Antibody designs against a Campylobacterales phage tail assembly protein

Target sequence: MARKAKVIKFEEPIIVGGKEIKEVSMRVPKGKDLKAVSHIVDTHERDMTMVSNLCDLNATMNDFDEMDGKELQQLKKELIVFLT

Starting Fv (chains numbered sequentially; H: marks heavy, L: light, and unprefixed residues are the target's): VH: QVQLQESGAELMKPGASVKLSCKTSGYEFTGFLIEWLKQRPGHGLEWVGEIYPRNGIAKYNEKFKGRATFTADTSSNMAYMQLSSLTTEDSAIYYCARSKPLSFGEFDYWGQGTSVTVSS VL: DIVMTQSPSSLSVSAGEKVTLSCKSSQSLVSRFFNINAVAWYQQKPGQAPKLLIYGASKLYSGVPDRFTGSGSGTDFTLTISSVQAEDLAVYYCQNTYKYPYTFGAGTKLELK

Here is the predicted structure of the unmutated complex.
Amino acid sequence: MARKAKVIKFEEPIIVGGKEIKEVSMRVPKGKDLKAVSHIVDTHERDMTMVSNLCDLNATMNDFDEMDGKELQQLKKELIVFLT
Amino acid sequence: QVQLQESGAELMKPGASVKLSCKTSGYEFTGFLIEWLKQRPGHGLEWVGEIYPRNGIAKYNEKFKGRATFTADTSSNMAYMQLSSLTTEDSAIYYCARSKPLSFGEFDYWGQGTSVTVSS
Amino acid sequence: DIVMTQSPSSLSVSAGEKVTLSCKSSQSLVSRFFNINAVAWYQQKPGQAPKLLIYGASKLYSGVPDRFTGSGSGTDFTLTISSVQAEDLAVYYCQNTYKYPYTFGAGTKLELK
Repeated sequence: MARKAKVIKFEEPIIVGGKEIKEVSMRVPKGKDLKAVSHIVDTHERDMTMVSNLCDLNATMNDFDEMDGKELQQLKKELIVFLT
Repeated sequence: QVQLQESGAELMKPGASVKLSCKTSGYEFTGFLIEWLKQRPGHGLEWVGEIYPRNGIAKYNEKFKGRATFTADTSSNMAYMQLSSLTTEDSAIYYCARSKPLSFGEFDYWGQGTSVTVSS
Repeated sequence: DIVMTQSPSSLSVSAGEKVTLSCKSSQSLVSRFFNINAVAWYQQKPGQAPKLLIYGASKLYSGVPDRFTGSGSGTDFTLTISSVQAEDLAVYYCQNTYKYPYTFGAGTKLELK
């Protein structure tokens, strides 16, 4: 069965650019998505850059710094599911 | 090669509206943000805002909110900025530039700039 | 809004000299999540659009000569040109890349004697 995009619903909205976001759709990571971040050495930075791209977040660094840890971990966990 | 080509100079009267265009090529248009910037002599660079062409979501510097409107046409790889209720303070060079979503907010490719002159 | 203050406003140097340009922010630009200083530097030559030189305070953008060095942290940042070339005549801008609105310094004009 082919993998499909995953809709991720947040318990509490995340704030991106002053806008509340209650859910995102994470696209299936493809080889081109891994290549696009391959220059980033730090694994945490690389993974969250990929999350931002696959979910179309357009988040600033400030938005990530202020995001609740629960929703950040939810996003990271879903990326890891696709990659493992 | 990445290119952003902006529309030609505009001569405008106070109170009018202007629509500037930014034609992109050489990259996946929906994979990057389009940034709009204003530069007046002696005032440096000012961020007007940005649009993400994939979903059409725009974010504006509060100084321009209500007067600036960004749109993007993914079929033609064109981004647009409309600026309304023009005053002489809007006389400037306006740039479009590209940035990656979450790539530290840096603008790696710029258009050549469009001069807008507002005079009575 | 984060205010970016550049100094000096202009300077005149001989080719081959080392120059250091200062940029100070009104708030910390450290991203704890990314462990990076969210500052970019641009070069703008007369009649041209700005060009990206440095991002993340210290990372050299592709194709930029290695005589350009960015450094600093928190609120204090510098751009150093180790040996100024004739083609380095430009205005240099620093930029807050941490949060909206993205703001720029007023620029430092570099002239050659």

All structures and binding outcomes here are computed predictions, not measurements.

Variant 1. The swaps are H:L33I, H:Y52G and L:S31R. H:Leu33 grazes Asn58, H:Tyr52 hydrogen-bonds to Asp56 and lies against Asn58, and L:Ser31, in CDR-L1, touches Met61 and hydrogen-bonds to Asp65. Computed binding goes down sharply, and the starting design remains the incumbent. No reliable pose emerges. Arginine complements Asp65 in charge but may be too long for serine's place.

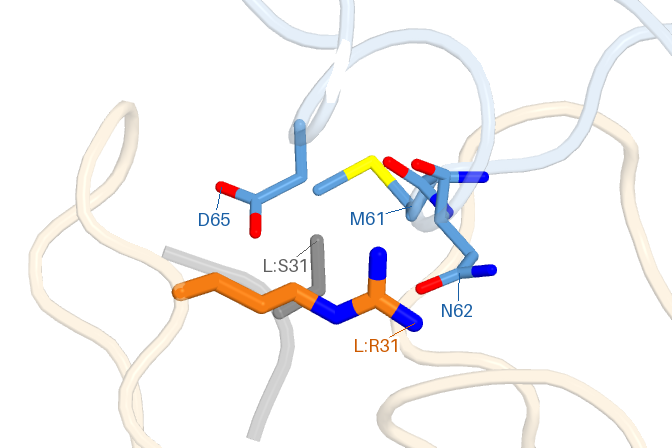
L:S31R beside Met61, Asn62 and Asp65, with the old side chain gray, the new one orange and target residues blue. Here and below, any dashes link polar atoms that lie close in one sampled model; some don't hold up in repeat predictions, and the text doesn't count them.

Variant 2. H:L102F, L:S31K and L:F34L come together. H:Leu102 rests on Thr49, Ser52 and Phe64, L:Ser31 bonds to Asp65, and L:Phe34 covers Glu45, Met61 and Phe64. The result is a large predicted loss, with no dependable pose. Another long side chain at L:31 is one suspect, and the smaller hydrophobic surface at L:34 is another.

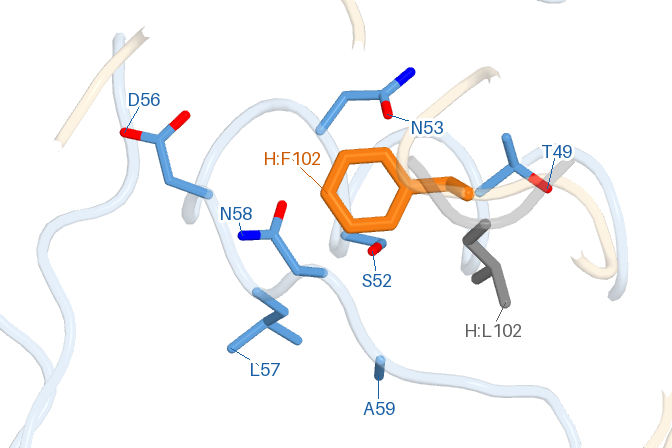
H:L102F overlaid on the earlier design's pose, near Thr49, Ser52, Asn53 and Asp56 to Ala59.

Variant 3. L:S31V replaces the serine bonded to Asp65, L:I36L alters a contact with Met61, and L:K99H alters one with Asn62. The set is predicted to be very damaging. L:Leu36 still meets Met61, but L:His99 hardly reaches Asn62, and L:Val31 touches Asp65 without a hydroxyl to bond to it. H:Tyr52 and H:Arg54 also lose their bonds to Asp56. Weaker polar anchoring probably contributes.

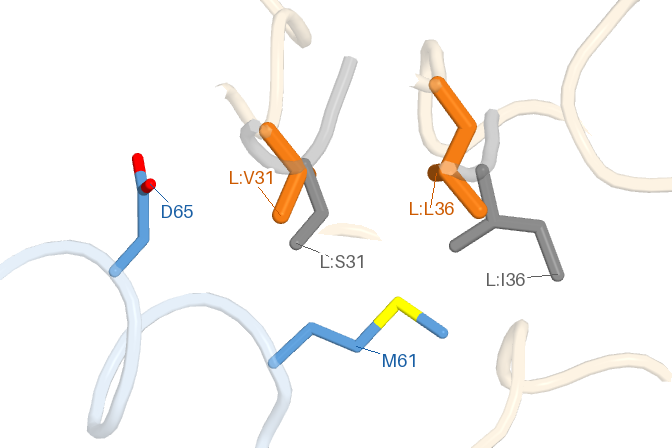
L:S31V and L:I36L with Met61 and Asp65.

Variant 4. The swaps are H:S99N, L:I36K and L:Y100H. H:Ser99 has no lasting target contact, L:Ile36 touches Met61, and L:Tyr100 lies on Gly17 and Thr60. Computed binding goes up, and this becomes the incumbent. L:Lys36 forms a salt bridge with Glu45, L:His100 keeps only Thr60, and H:Asn99 makes no steady contact. H:Asn55 takes over from H:Tyr52 at Asp56, and the L:Phe33 backbone bonds to His44. The new charge pair is the likeliest cause, though no swap is isolated.

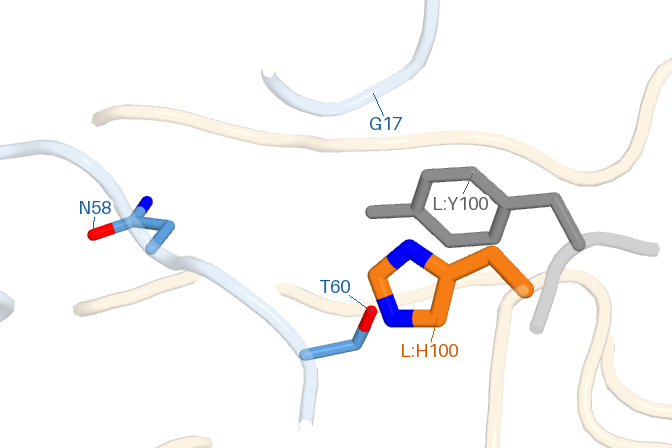
L:Y100H with Gly17, Asn58 and Thr60.

Variant 5. L:F34Y adds a hydroxyl to the ring against Glu45, Met48, Met61 and Phe64, while L:K99L removes a charge beside Asn62. A large predicted loss follows. Both new residues keep the same neighbors, and the L:Phe33 bond to His44 disappears. The contacts explain little, although burying a hydroxyl in a mostly nonpolar patch could be costly.

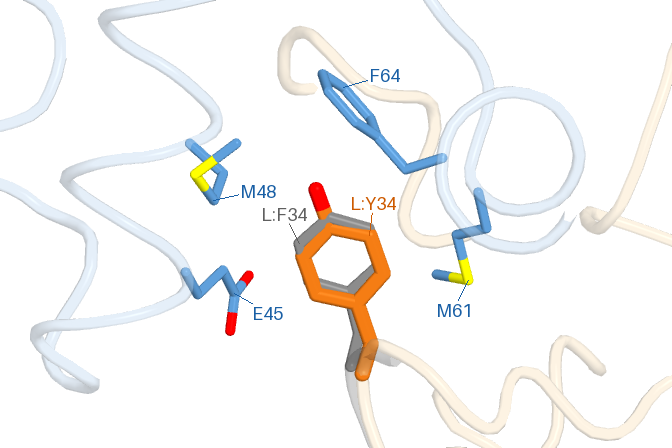
L:F34Y with Glu45, Met48, Met61 and Phe64.

Variant 6. H:Y52G removes a ring resting on Asn58, and H:P101K replaces a CDR-H3 proline with no stable target contact. The pair is predicted to be tolerated, with little change, so the incumbent stays. H:Gly52 only brushes Asn58, but H:Lys101 forms a salt bridge with Glu45 and H:Ser103 bonds to the Ala59 backbone. These additions may offset the missing ring, or the ring may matter little here.

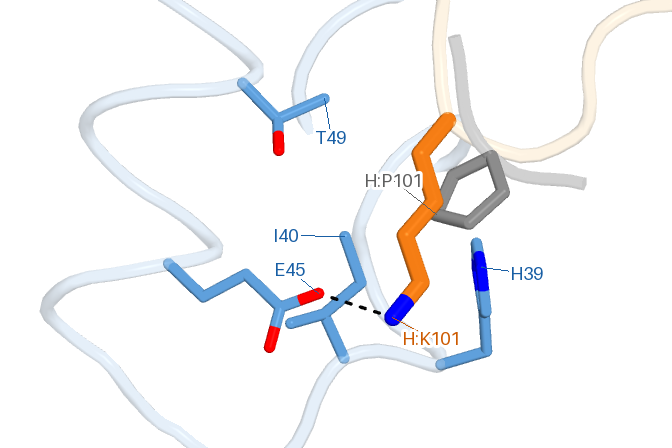
H:P101K with His39, Ile40, Glu45 and Thr49.

Variant 7. H:N55F replaces a hydrogen-bond partner of Asp56. L:Y98M replaces a CDR-L3 tyrosine that lies along Met61, Asn62 and Asp65 and hydrogen-bonds to the latter two. Computed binding falls steeply. H:Phe55 leans on Arg27 and Asp56, and L:Met98 retains the packing and a backbone bond to Asn62. Neither reproduces the side-chain hydrogen bonds, which suggests that nonpolar contact alone is insufficient here.

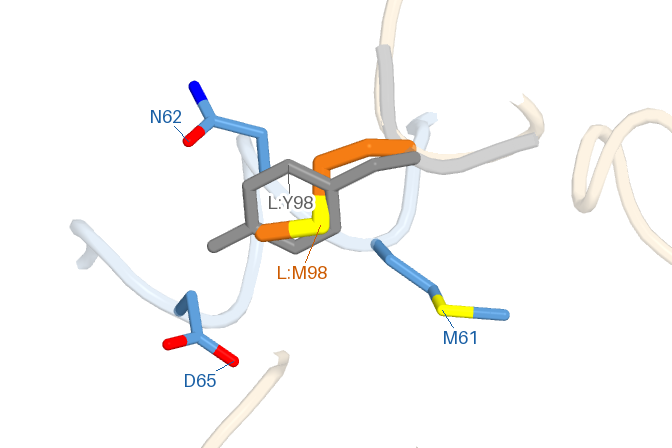
L:Y98M with Met61, Asn62 and Asp65.

Variant 8. H:K100D reverses a charge that has no steady target partner, and L:V30F enlarges a residue just skimming Asp65. The pair is predicted to be advantageous and gives the new incumbent. Neither position gains a contact. Elsewhere, H:Leu33 meets Asn58, H:Tyr52 returns to Asp56 and H:Leu102 reaches Ala36, while H:Asn55 leaves Asp56 and H:Phe104 leaves Glu45. The benefit may be indirect, through loop shape.

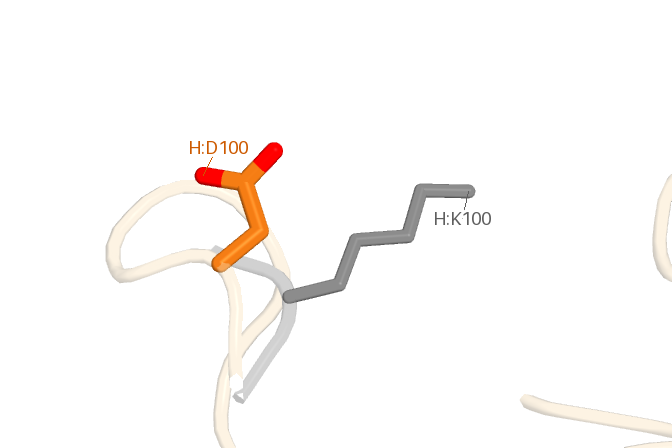
H:K100D, with the old binder overlaid on the new pose and no target residue near enough to draw.

Variant 9. L:S31L and L:Y98V replace two residues that each touch Met61 and hydrogen-bond to Asp65. The predicted loss is large, and the complex has no trustworthy pose. Neither new side chain can donate a hydrogen bond, so the Asp65 carboxylate is probably left short of partners.

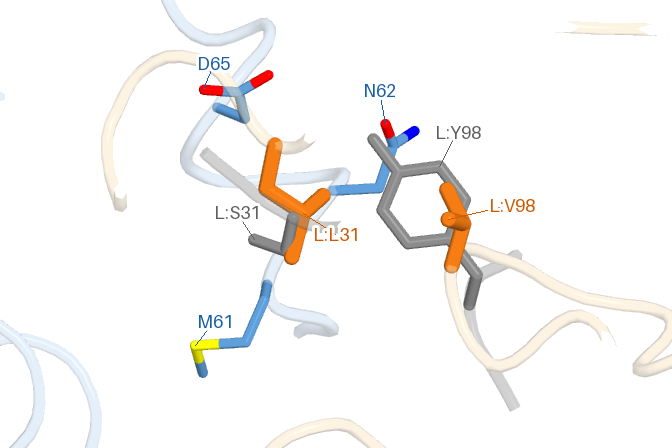
L:Y98V and L:S31L with Met61, Asn62 and Asp65.

Variant 10. The swaps are H:Y52F, H:R54Y and L:F33L. H:Tyr52 rests on Asp56 and Asn58, and H:Arg54 pairs with Asp56 while lying close to the like-charged Arg27. L:Phe33 contacts Met48, Phe64, Asp65 and Leu72. Computed binding drops heavily, and no convincing pose remains. Losing the salt bridge or underfilling the hydrophobic patch could each be responsible.

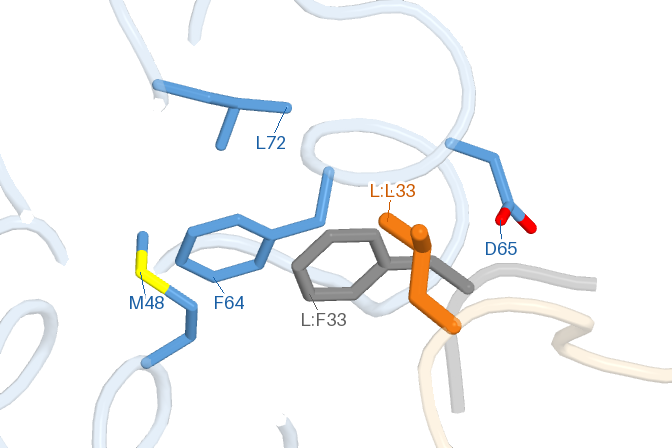
L:F33L overlaid on the earlier design's pose, with Met48, Phe64, Asp65 and Leu72.

Variant 11. H:R54N removes the charge paired with Asp56, and H:F104R replaces a ring set against Thr49, Thr60, Met61 and Phe64. Together they are predicted to be severely damaging. The pose is too uncertain to read, but a charge would likely sit poorly against Met61 and Phe64, and asparagine cannot form the salt bridge.

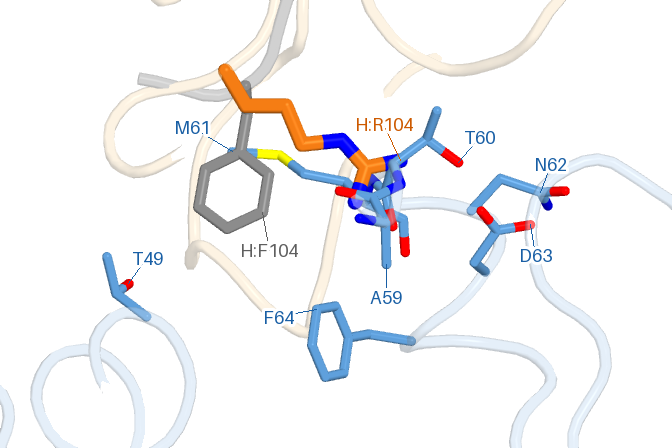
H:F104R overlaid on the earlier design's pose, with Thr49 and Ala59 to Phe64.

Variant 12. H:A58Q changes a residue without steady target contact, and L:Y98F removes the hydroxyl from the tyrosine bonded to Asn62 and Asp65. Computed binding goes down. H:Gln58 likewise finds no partner. L:Phe98 keeps its packing on Met61 and Asn62 and the backbone bond to Asn62, but loses Asp65, the side-chain bond to Asn62 and a backbone bond to Thr60. The hydroxyl therefore appears to matter.

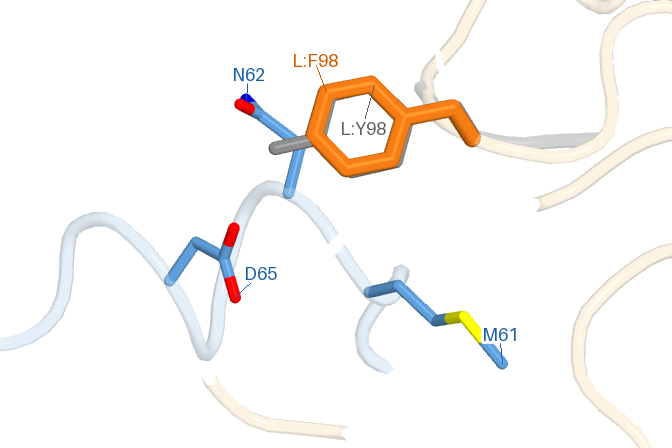
L:Y98F with Met61, Asn62 and Asp65.

Variant 13. H:L102F enlarges a leucine now lying against Ala36, Val37, Thr49 and Asn53, and L:Y102L replaces a ring on Thr60. This is a predicted loss. H:Phe102 reaches the same residues, while L:Leu102 has no steady contact and H:Phe104 slips off Phe64. The extra bulk seems to add nothing, and giving up the Thr60 contact may hurt.

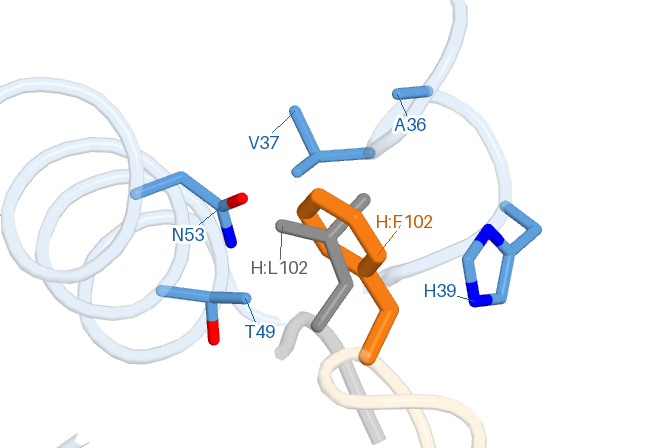
H:L102F with Ala36, Val37, His39, Thr49 and Asn53.

Variant 14. L:R32V changes a residue that bonds to Asp65 through its backbone, and L:H100R changes one resting on Thr60. A predicted gain makes this the incumbent. L:Val32 preserves the backbone bond. L:Arg100 keeps Thr60, forms a salt bridge with Asp63 and bonds to the Asn58 backbone, which H:Lys59 releases along with Leu57. Arginine's reach and charge plausibly explain the gain, though the swaps are not separated.

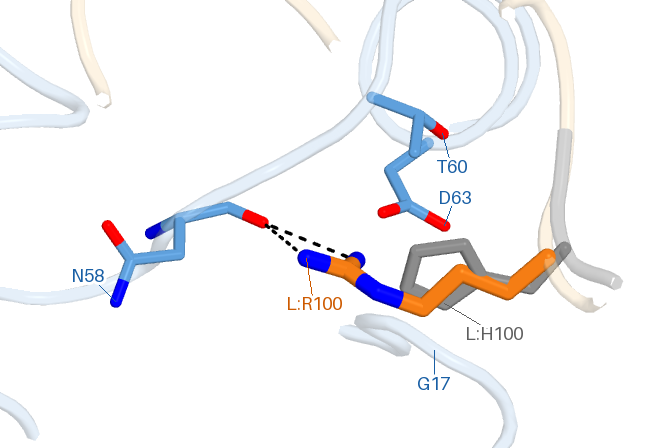
L:H100R with Gly17, Asn58, Thr60 and Asp63.

Variant 15. L:V32N alters the residue whose backbone holds Asp65, and L:Y98N shortens the tyrosine spanning Met61, Asn62 and Asp65. Computed binding goes down a long way. Both asparagines keep the backbone bonds, but L:Asn98 loses the packing and the hydrogen bond to Asp65. Polarity without the ring's length and surface is apparently not enough.

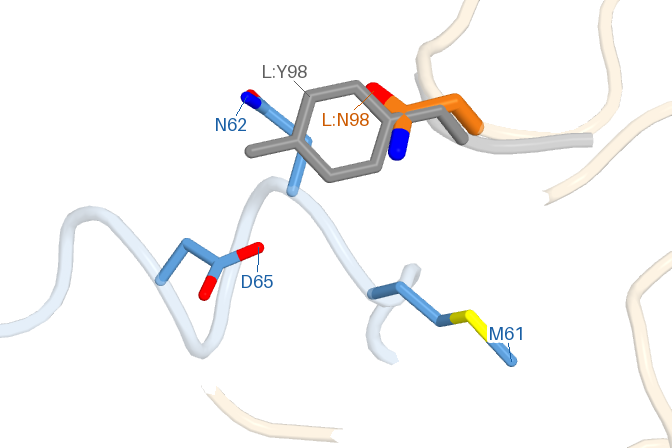
L:Y98N with Met61, Asn62 and Asp65.

The best design overall is variant 14, which carries H:S99N, H:K100D, L:V30F, L:R32V, L:I36K and L:Y100R. Its modelled interface is confident, and its predicted binding is far better than the starting design's.

Final sequence: VH: QVQLQESGAELMKPGASVKLSCKTSGYEFTGFLIEWLKQRPGHGLEWVGEIYPRNGIAKYNEKFKGRATFTADTSSNMAYMQLSSLTTEDSAIYYCARNDPLSFGEFDYWGQGTSVTVSS VL: DIVMTQSPSSLSVSAGEKVTLSCKSSQSLFSVFFNKNAVAWYQQKPGQAPKLLIYGASKLYSGVPDRFTGSGSGTDFTLTISSVQAEDLAVYYCQNTYKRPYTFGAGTKLELK

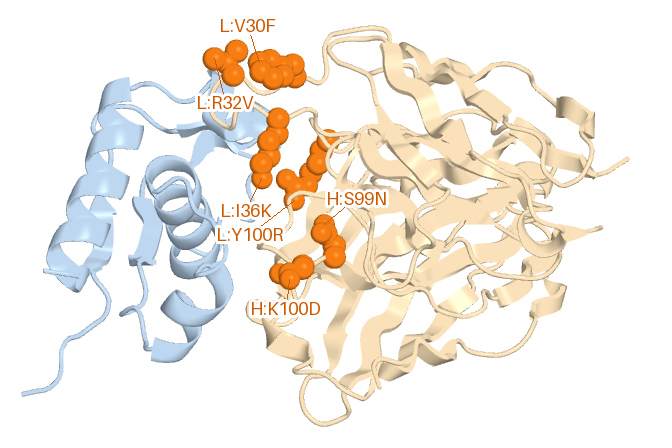
The final complex, with the target pale blue, the binder pale orange and side chains changed from the start as orange spheres.

The predictions favor a binder centered on the target's helical stretch from Met61 to Asp65, although grouped swaps leave each position's share uncertain. Asp65 appears to want hydroxyls from a small L:Ser31 and an aromatic L:Tyr98, supported by backbone bonds from L:32 and L:33. Phenylalanines at L:33, L:34 and H:104 cover the hydrophobic patch of Met48, Met61, Phe64 and Leu72. Leucine suffices at H:102, while L:Tyr102 holds Thr60 and L:Lys99 touches Asn62.

Around that core, the predictions favor positive side chains that reach specific acids: L:Lys36 to Glu45, L:Arg100 to Asp63 and H:Arg54 to Asp56. They argue against replacing L:Ser31 or L:Tyr98, giving up the Asp56 salt bridge, shrinking the CDR-L1 rings, or putting polar or charged groups into the hydrophobic patch.